Student: The target is surface-adhesin protein E-like domain-containing protein, from unclassified Betaproteobacteria: MKKNKLKNFLFIGTLIFSPPTYAEFVWVHFSHNKVATFFYDPSTLKENKHFKDILILANYTKPNRSGEHSVIVKQKFDCKRARYKIMRLESHALKNGKGPVITEYPGQKQWRPVVSSTPDSDLLKIICLK

The starting antibody Fv, numbered sequentially along each chain, is: VH: QVQLKESGPGLVAPSQSLSITCTVSGFSLTSSNVSWIRQPPGKGLEWLGVIIASDYKYYNSAFLSRLSISKDNSKSQVFLKMNSLQTDDTAIYYCVRISGPLMDVWGAGTTVTVSS VL: DVLMTQTPLSLPVSLGDQASISCRSSQSFNDPYELPTLEWYLQKPGQSPQLLIYKISDRFSGVPDRFSGSGSGTDFTLKINRVEAEDLGLYYCFQTGIDTETFGGGTKLEIK

In silico complex, binder last:
């Protein structure tokens, strides 16, 4: 794999060495709320018909009691039915997915509706246009 | 063995300041977090605040103006300071370890009585 | 701020009964990323509180399987399938997450 789009939560570094190389995430802002700013990496978009997989970064305004300051989320969207499912989540001690991993959360088993006026609805509109 | 032990003044006069020390053992304050919780006599639990491994801290909004939390990692101690005590600040004060997502180990608590 | 309302305030039971304690949040727990949201604690007479349930429904290590937690949105329930004498005491729900940390008012589980 070279300068590839395959990004794995197990590769937490941002260093790129030639060759082999690990791509840095390219975080593009798409939303915010009272507790976090939300980004996605367009290079991680995977499409299969009306399903879209994407990596999301949430930067919290402050760490919670467990010390979690950011999360990286692999999320699947169903563009036809406007619903989503979290496939994997990894929390980090610093913003931008930096610092030690605090917790790795298992994905959701069930689909959840995309609710209007939420960060999920903002991202749905962006990635489901194609 | 993981343990937290609160040490406070016992009796304090109104308008004075409270200082409580939580001494921890069996874990490191550089990798674990500590919350403070109190329980007035015959009443429910009240969350006061937290200090995390990076020294970031935040407080219950009702106490922001008079509460501070600090720590000394090398001494394995966490400190609670509360100014301008009133009689309704009488309570048992607990320090509690946060490990990952869990408030899993509680100290035995120290009773503070605010009375003339 | 999130307000947590527990009901009932007092729950008298006979040993062996099923007990159910309700906790209601003033706001929906919108946790799209499955961070910890709701916990249950038991405080036995003369003791510090102890963790029973975290993440709505997960039993803490050593907690008997007669305890179960459930709920979503604003409504959460702790259920005790067959109450034993060691289960008597004060129960608290606790909402935790990003920028929120709030106990419910408590429920006393006691013998009829």
């Amino acid at each position: 794999m070279k300068k590839n789009k395959l990004k794995n939560f197990l590769f937490i570094g941002t260093l790129i060495f030639s060759p082999p190389t690990y791509a840095e995430f390219v975080w593009v802002h798409f939303s915010h709320n009272k507790v976090a700013t939300f980004f996605y990496d367009p290079s991680t978009l995977k499409e299969n018909k009306h399903f879209k997989d994407i990596l999301i970064l949430a930067n919290y305004t402050k760490p919670n009691r467990s010390g979690e300051h950011s999360v990286i989320v692999k999320q699947k969207f169903d563009c036809k039915r406007a619903r989503y499912k979290i496939m994997r989540l990894e929390s980090h001690a610093l913003k931008n997915g930096k610092g030690p991993v605090i917790t790795e959360y298992p994905g959701q088993k069930q689909w959840r509706p995309v609710v209007s006026s939420t960060p999920d609805s903002d991202l749905l509109k962006i990635i489901c246009l194609k | 063995q993981v343990q937290l032990k609160e040490s406070g003044p016992g009796l304090v006069a109104p308008s004075q300041s409270l200082s409580i020390t939580c001494t921890v053992s069996g874990f490191s304050l550089t990798s674990s977090n500590v919350s403070w919780i109190r329980q007035p006599p015959g009443k429910g639990l009240e969350w006061l605040g937290v200090i995390i491994a990076s020294d970031y801290k935040y407080y219950n909004s009702a106490f922001l103006s008079r509460l501070s939390i600090s720590k000394d990692n090398s001494k394995s101690q966490v400190f609670l300071k509360m100014n301008s005590l009133q009689t309704d600040d009488t309570a048992i004060y607990y320090c509690v370890r946060i490990s990952g997502p869990l408030m899993d180990v509680w100290g035995a608590g120290t009773t503070v009585t605010v009375s003339s | 701020d999130v307000l947590m309302t527990q009901t009932p305030l007092s729950l008298p039971v006979s040993l062996g009964d099923q007990a159910s304690i309700s906790c209601r949040s003033s706001q929906s727990f919108n946790d799209p990323y499955e961070l910890p949201t709701l916990e249950w604690y038991l405080q036995k007479p003369g003791q510090s509180p102890q963790l029973l349930i975290y993440k709505i429904s997960d039993r803490f290590s050593g907690v008997p399987d007669r305890f179960s937690g459930s709920g979503s949105g604003t409504d959460f329930t702790l259920k005790i399938n067959r109450v034993e004498a060691e289960d008597l005491g004060l129960y608290y729900c606790f909402q935790t997450g990003i920028d929120t940390e709030t106990f419910g008012g408590g429920t006393k589980l006691e013998i009829k």

Every structure and binding outcome here is a computed prediction, not a measurement.

My first claim: the light-chain variant L:T96S with L:E101G is a better binder than the start. Agree or disagree?

Tutor: Disagree; it is predicted to bind far worse. L:Thr96 rests against the target's Arg65, which L:Glu101 only grazes. The variant has no reliable pose, and neither change can be blamed alone.

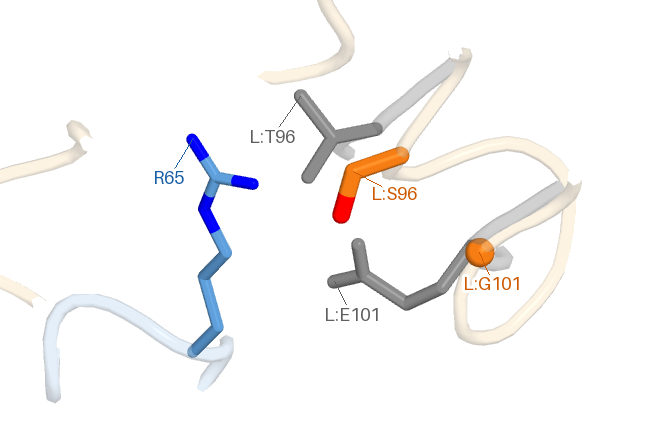
L:T96S and L:E101G are overlaid on the earlier pose near target Arg65, with old side chains gray, new ones orange and the target blue. Throughout, dashed lines are the polar contacts of just the one model drawn; the text goes by what most predictions agree on, which may be fewer bonds.

Student: Is binding lost with heavy-chain H:M103E plus L:P36Y?

Tutor: Yes, predicted binding declines. H:Glu103 gives up methionine's contact with target Arg65, while L:Tyr36 reaches target Val35, Tyr60, Lys62 and Asn64. The pose shifts: H:Asp104 gains a salt bridge to Arg65, but H:Asn33 and H:Ile52 lose their hold on it. The gains apparently fail to cover the losses.

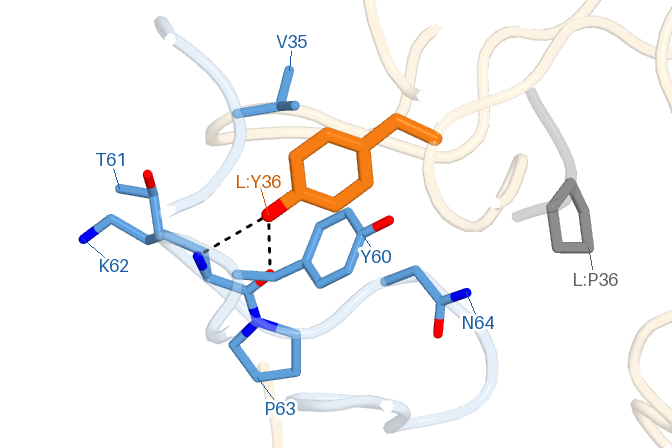
L:P36Y is shown by target Val35, Tyr60, Lys62 and Asn64, with the old binder overlaid on the new pose.

Student: Give me a call on H:I52P with H:L102Y: keep, cut, or indifferent?

Tutor: Cut; modelled binding worsens sharply. H:Ile52 lies against target Pro63 and Arg65, and H:Leu102 skims Arg65. Proline might distort the backbone, or tyrosine crowd the site, but there is no dependable pose to tell.

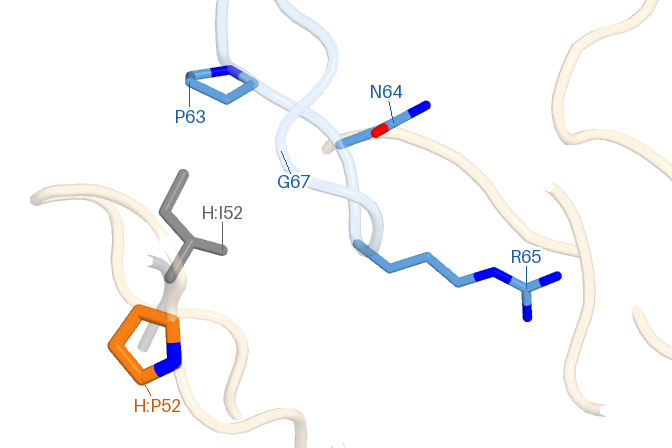
H:I52P is shown with target Pro63, Asn64, Arg65 and Gly67.

Student: Claim: L:I98E binds better than the running best. Agree or disagree?

Tutor: Disagree; it is expected to bind worse. Isoleucine nestles against target Val35, Tyr60 and Asn64, whereas glutamate finds no lasting partner. A charge probably suits this partly hydrophobic patch poorly.

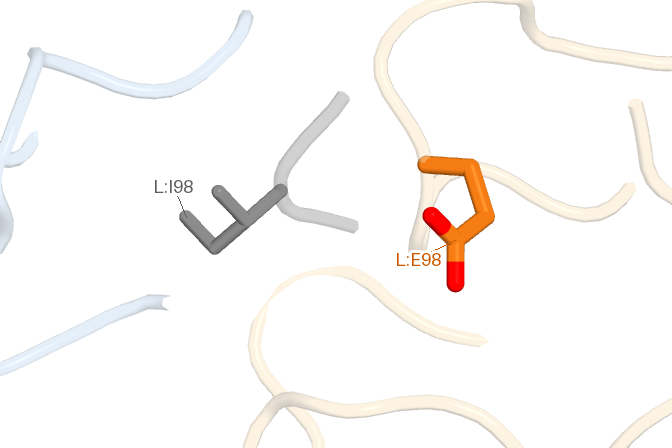
L:I98E is shown with the old binder overlaid on the new pose.

Student: Is binding lost with L:K55V and L:I98P?

Tutor: Yes, computed binding declines. L:Val55 meets target Lys2 and Tyr105, but L:Pro98 abandons isoleucine's patch, and L:Leu35 loses target Tyr60. That again suggests the patch matters, though this round mixes two changes.

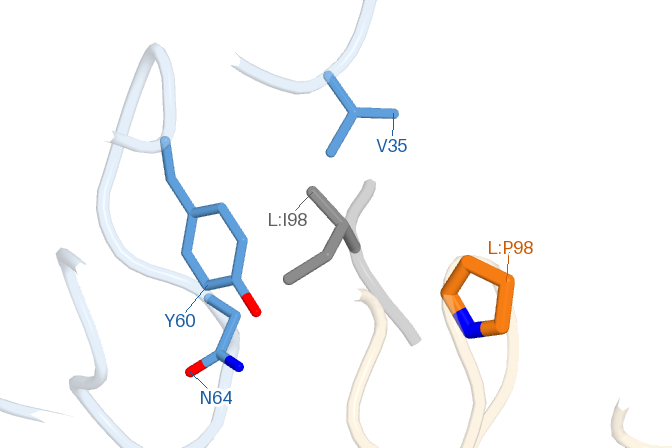
L:I98P is shown with target Val35, Tyr60 and Asn64.

Student: Your call on H:G100D: keep, cut, or indifferent?

Tutor: Cut; predicted binding worsens greatly. Glycine's backbone hydrogen bond to target Ser66 disappears, aspartate makes no stable contact, and L:Tyr33 loses target Val71. This CDR-H3 position may need glycine's small size or flexibility.

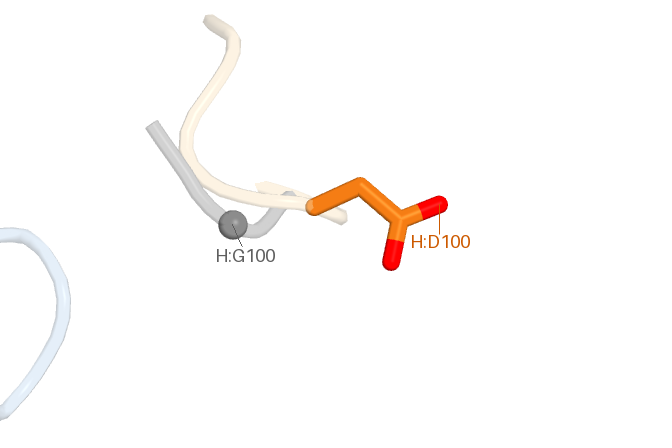
H:G100D is shown close up.

Student: Claim: H:I52V with H:I98Y beats the running best. Agree or disagree?

Tutor: Disagree; it is predicted to be about equal. The shorter H:Val52 only brushes the target loop around Pro63, while H:Tyr98 lies against target Arg65 as isoleucine does. The pair is tolerated but not carried forward.

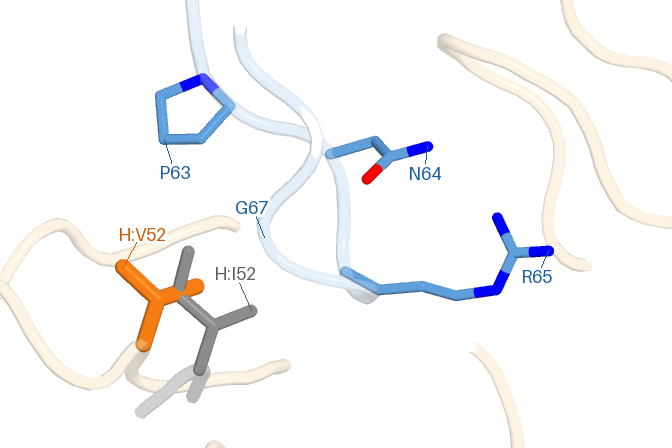
H:I52V is shown with target Pro63, Asn64, Arg65 and Gly67.

Student: Is binding lost with H:Y58H?

Tutor: No, it is roughly preserved in the prediction. Histidine gives up tyrosine's contact with target Asn64 and its hydrogen bond to the Arg65 backbone, and L:Ile98 leaves its patch. New contacts may compensate, including a salt bridge from L:Glu34 to target Arg112. The start remains the running best.

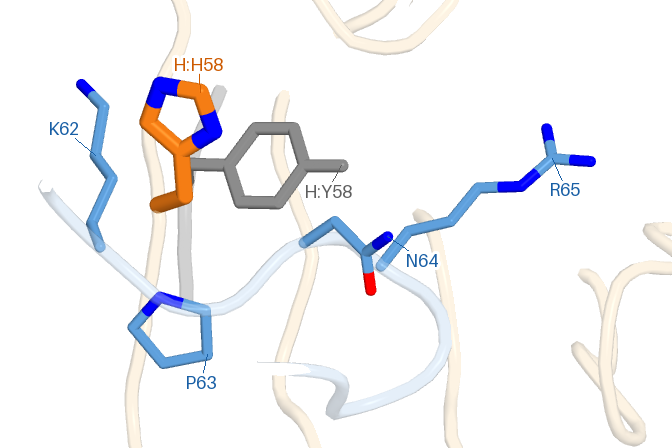
H:Y58H is shown with target Lys62 through Arg65.

Student: Keep, cut, or indifferent on H:L102P with L:D99Y?

Tutor: Keep; predicted binding improves, making this the running best. L:Asp99's salt bridge to target Lys62 gives way to a tyrosine that lies against Val35, Lys62 and Asn64 and hydrogen-bonds to Thr61 and the Lys62 backbone. H:Pro102 still only skims target Arg65. The ring's broader fit is a plausible cause, but neither change is tested alone.

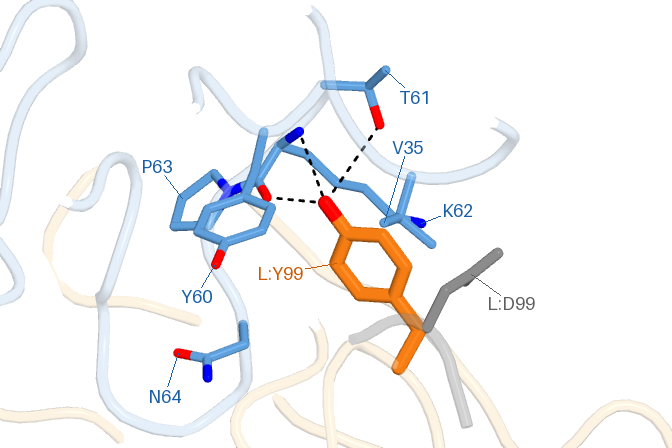
L:D99Y is shown with target Val35 and Tyr60 through Asn64.

Student: Claim: L:L35S binds better than this new running best. Agree or disagree?

Tutor: Disagree; computed binding is far worse. Leucine sits against target Tyr60, Glu68, Val71 and Leu89, and the variant has no trustworthy pose. Small, polar serine probably cannot cover that largely hydrophobic surface.

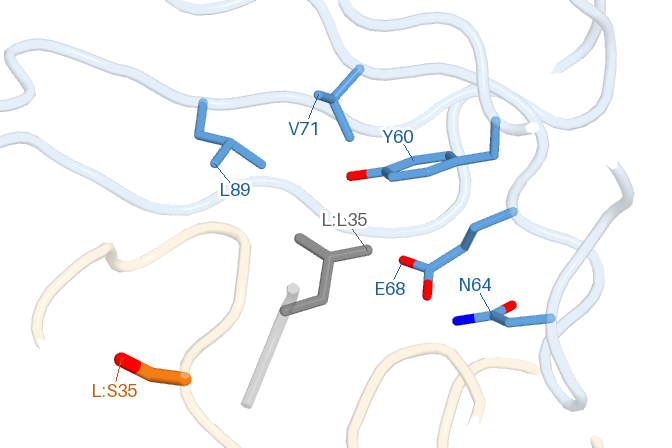
L:L35S is overlaid on the earlier pose near target Tyr60, Glu68, Val71 and Leu89.

Student: Is binding lost with L:D31L and L:P32D?

Tutor: Yes, predicted binding declines steeply. L:Leu31 finds no steady partner, while L:Asp32 retains proline's contact with target Ile86 and adds a salt bridge to Arg112. However, L:Tyr33 loses target Val71 and L:Ile98 loses target Asn64. Altered loop geometry may outweigh the new charge pairing.

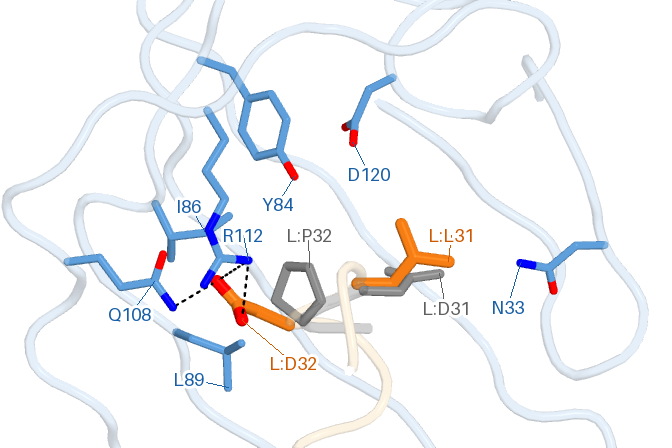
L:D31L and L:P32D are shown with target Asn33, Ile86 and Arg112.

Student: Give me a call on H:P102G: keep, cut, or indifferent?

Tutor: Keep; modelled binding improves, and glycine joins the running best. Like proline, it hardly reaches target Arg65, but L:Pro32 now meets target Arg112, and the L:Gly97 backbone hydrogen-bonds to target Asn64. The benefit looks indirect, perhaps from a freer CDR-H3.

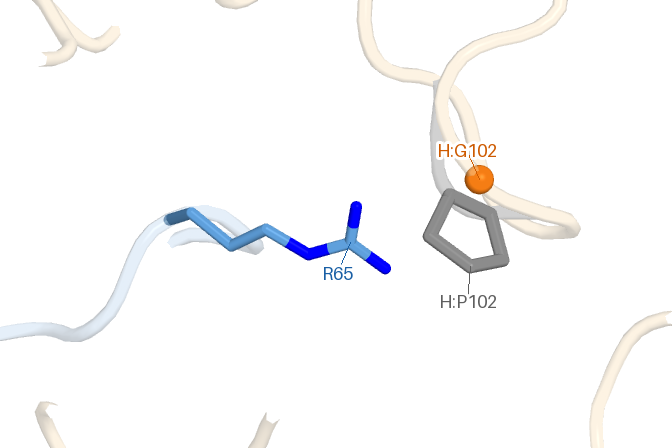
H:P102G is shown with target Arg65.

Student: Claim: H:V50I with L:P32K is a better binder than the running best. Agree or disagree?

Tutor: Disagree; it is predicted to bind worse. H:Ile50 keeps valine's contact with target Arg65. L:Lys32 gains a salt bridge to target Asp120 and a hydrogen bond to Gln75, but L:Tyr33 loses its own bond to Gln75 and its contact with target Val73. Lysine may be competing with its neighbor.

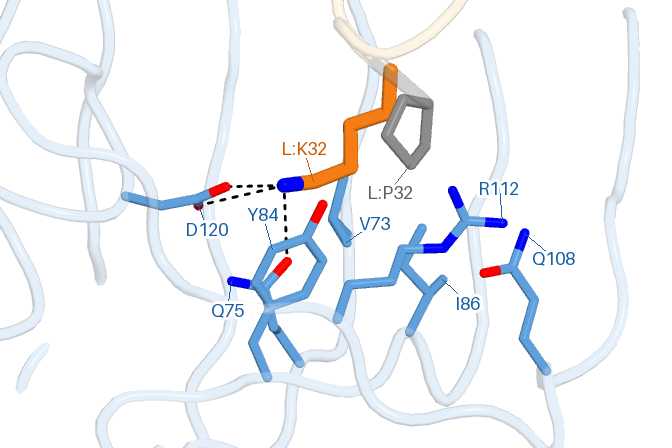
L:P32K is shown with target Val73, Gln75, Ile86 and Asp120.

Student: Is binding lost with H:V50Q?

Tutor: Yes, expected binding declines. Glutamine still touches target Arg65, but H:Tyr58 trades its hold on target Asn64 and Arg65 for a hydrogen bond to the Pro63 backbone, and L:Gly97 loses its bond. The longer, polar side chain may unsettle its surroundings.

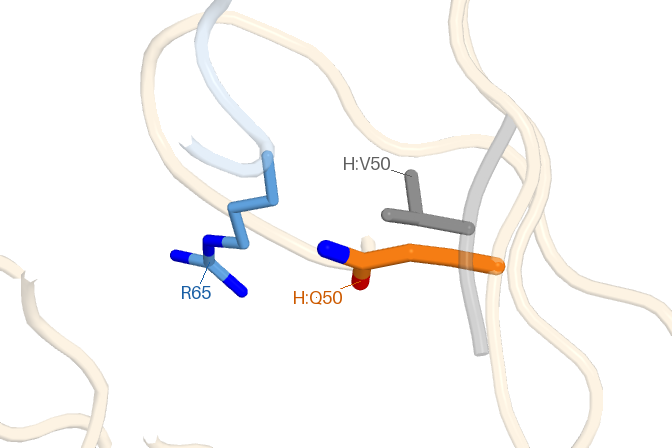
H:V50Q is shown with target Arg65.

Student: Your call on H:A53S with L:T96S: keep, cut, or indifferent?

Tutor: Keep; predicted binding improves, and both carry forward. H:Ser53, like alanine, has no stable target contact, and L:Ser96 preserves threonine's packing and hydrogen bond with target Arg65, so local contacts don't explain the gain. Elsewhere, H:Tyr56, L:Asn30 and L:Pro32 gain target His69, Gln108 and Tyr105, respectively, though the contacts gained with H:P102G go. The first round's setback may therefore reflect L:E101G or the different background.

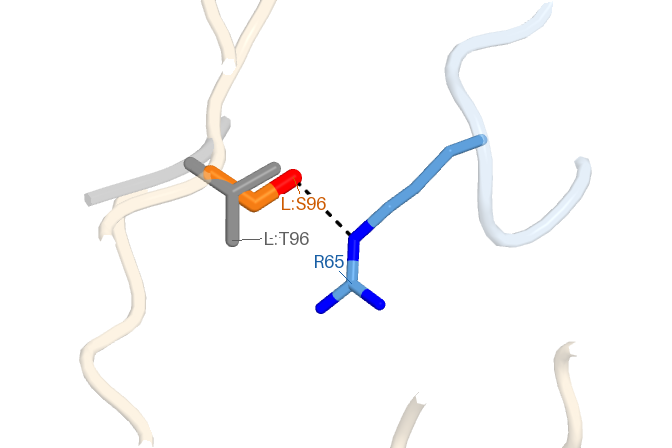
L:T96S is shown with target Arg65.

Student: Claim: L:N30I with L:L35V beats the running best. Agree or disagree?

Tutor: Disagree; modelled binding is far worse, with no reliable pose. L:Asn30 makes backbone hydrogen bonds to target Gln108 and Arg112, while L:Leu35 covers its patch, now including target Ser91. Valine, like serine, may be too short there, although L:N30I could also be responsible.

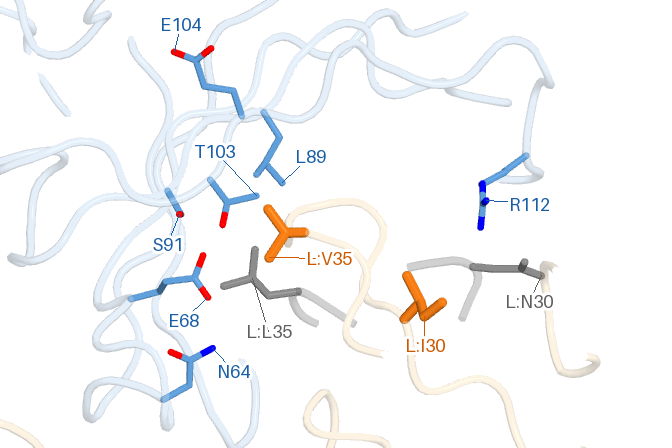
L:N30I and L:L35V are overlaid on the earlier pose near target Glu68, Leu89, Ser91 and Arg112.

Student: Is binding lost with H:Y56L and L:Y33Q?

Tutor: Yes, predicted binding falls sharply, and no convincing pose emerges. H:Tyr56 leans on target Lys62, Pro63 and His69. L:Tyr33 spans target Phe38, Ile56, Ala58, Val71, Val73 and Ile86 and hydrogen-bonds to Gln75. Glutamine probably cannot cover that hydrophobic face, but both rings go together, so their shares are unknown.

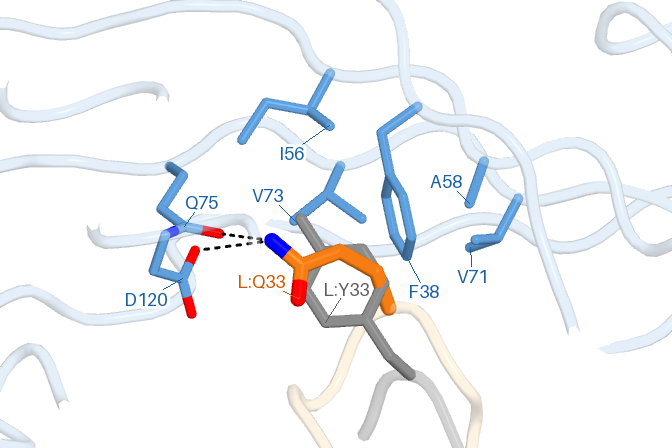
L:Y33Q is shown with target Phe38, Ile56, Ala58, Val71, Val73 and Gln75.

Student: Which design is best overall?

Tutor: The one carrying H:A53S, H:L102G, L:T96S and L:D99Y, predicted to bind far better than the start: VH: QVQLKESGPGLVAPSQSLSITCTVSGFSLTSSNVSWIRQPPGKGLEWLGVIISSDYKYYNSAFLSRLSISKDNSKSQVFLKMNSLQTDDTAIYYCVRISGPGMDVWGAGTTVTVSS VL: DVLMTQTPLSLPVSLGDQASISCRSSQSFNDPYELPTLEWYLQKPGQSPQLLIYKISDRFSGVPDRFSGSGSGTDFTLKINRVEAEDLGLYYCFQSGIYTETFGGGTKLEIK

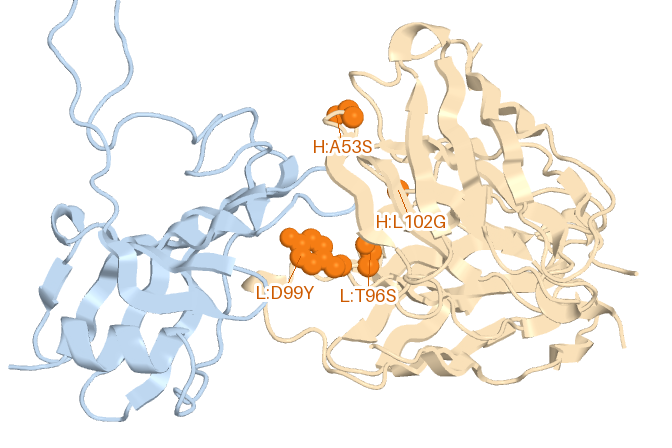
The final complex shows the target pale blue, the binder pale orange and side chains differing from the start as orange spheres.

Student: What does this target want from a binder?

Tutor: The predictions favor enclosing target Arg65, with L:Glu39 supplying the opposite charge, H:Asn33, H:Tyr58 and L:Ser96 supplying hydrogen bonds, and H:Val50, H:Ile52 and H:Ile98 packing around it. Nearby, they favor hydrophobic L:Ile98 and aromatic L:Tyr99 against target Val35 and the Tyr60 to Asn64 stretch, plus small, flexible H:Gly100 and H:Gly102. On the target's hydrophobic strands, they favor L:Tyr33's ring and L:Leu35's reach, alongside L:Pro32.

They disfavor charge replacing L:Ile98 or H:Gly100, shorter side chains replacing L:Leu35, and larger ones replacing H:Val50, though some of that evidence comes from paired changes. Variants that gain a salt bridge while losing established packing are predicted to break even at best.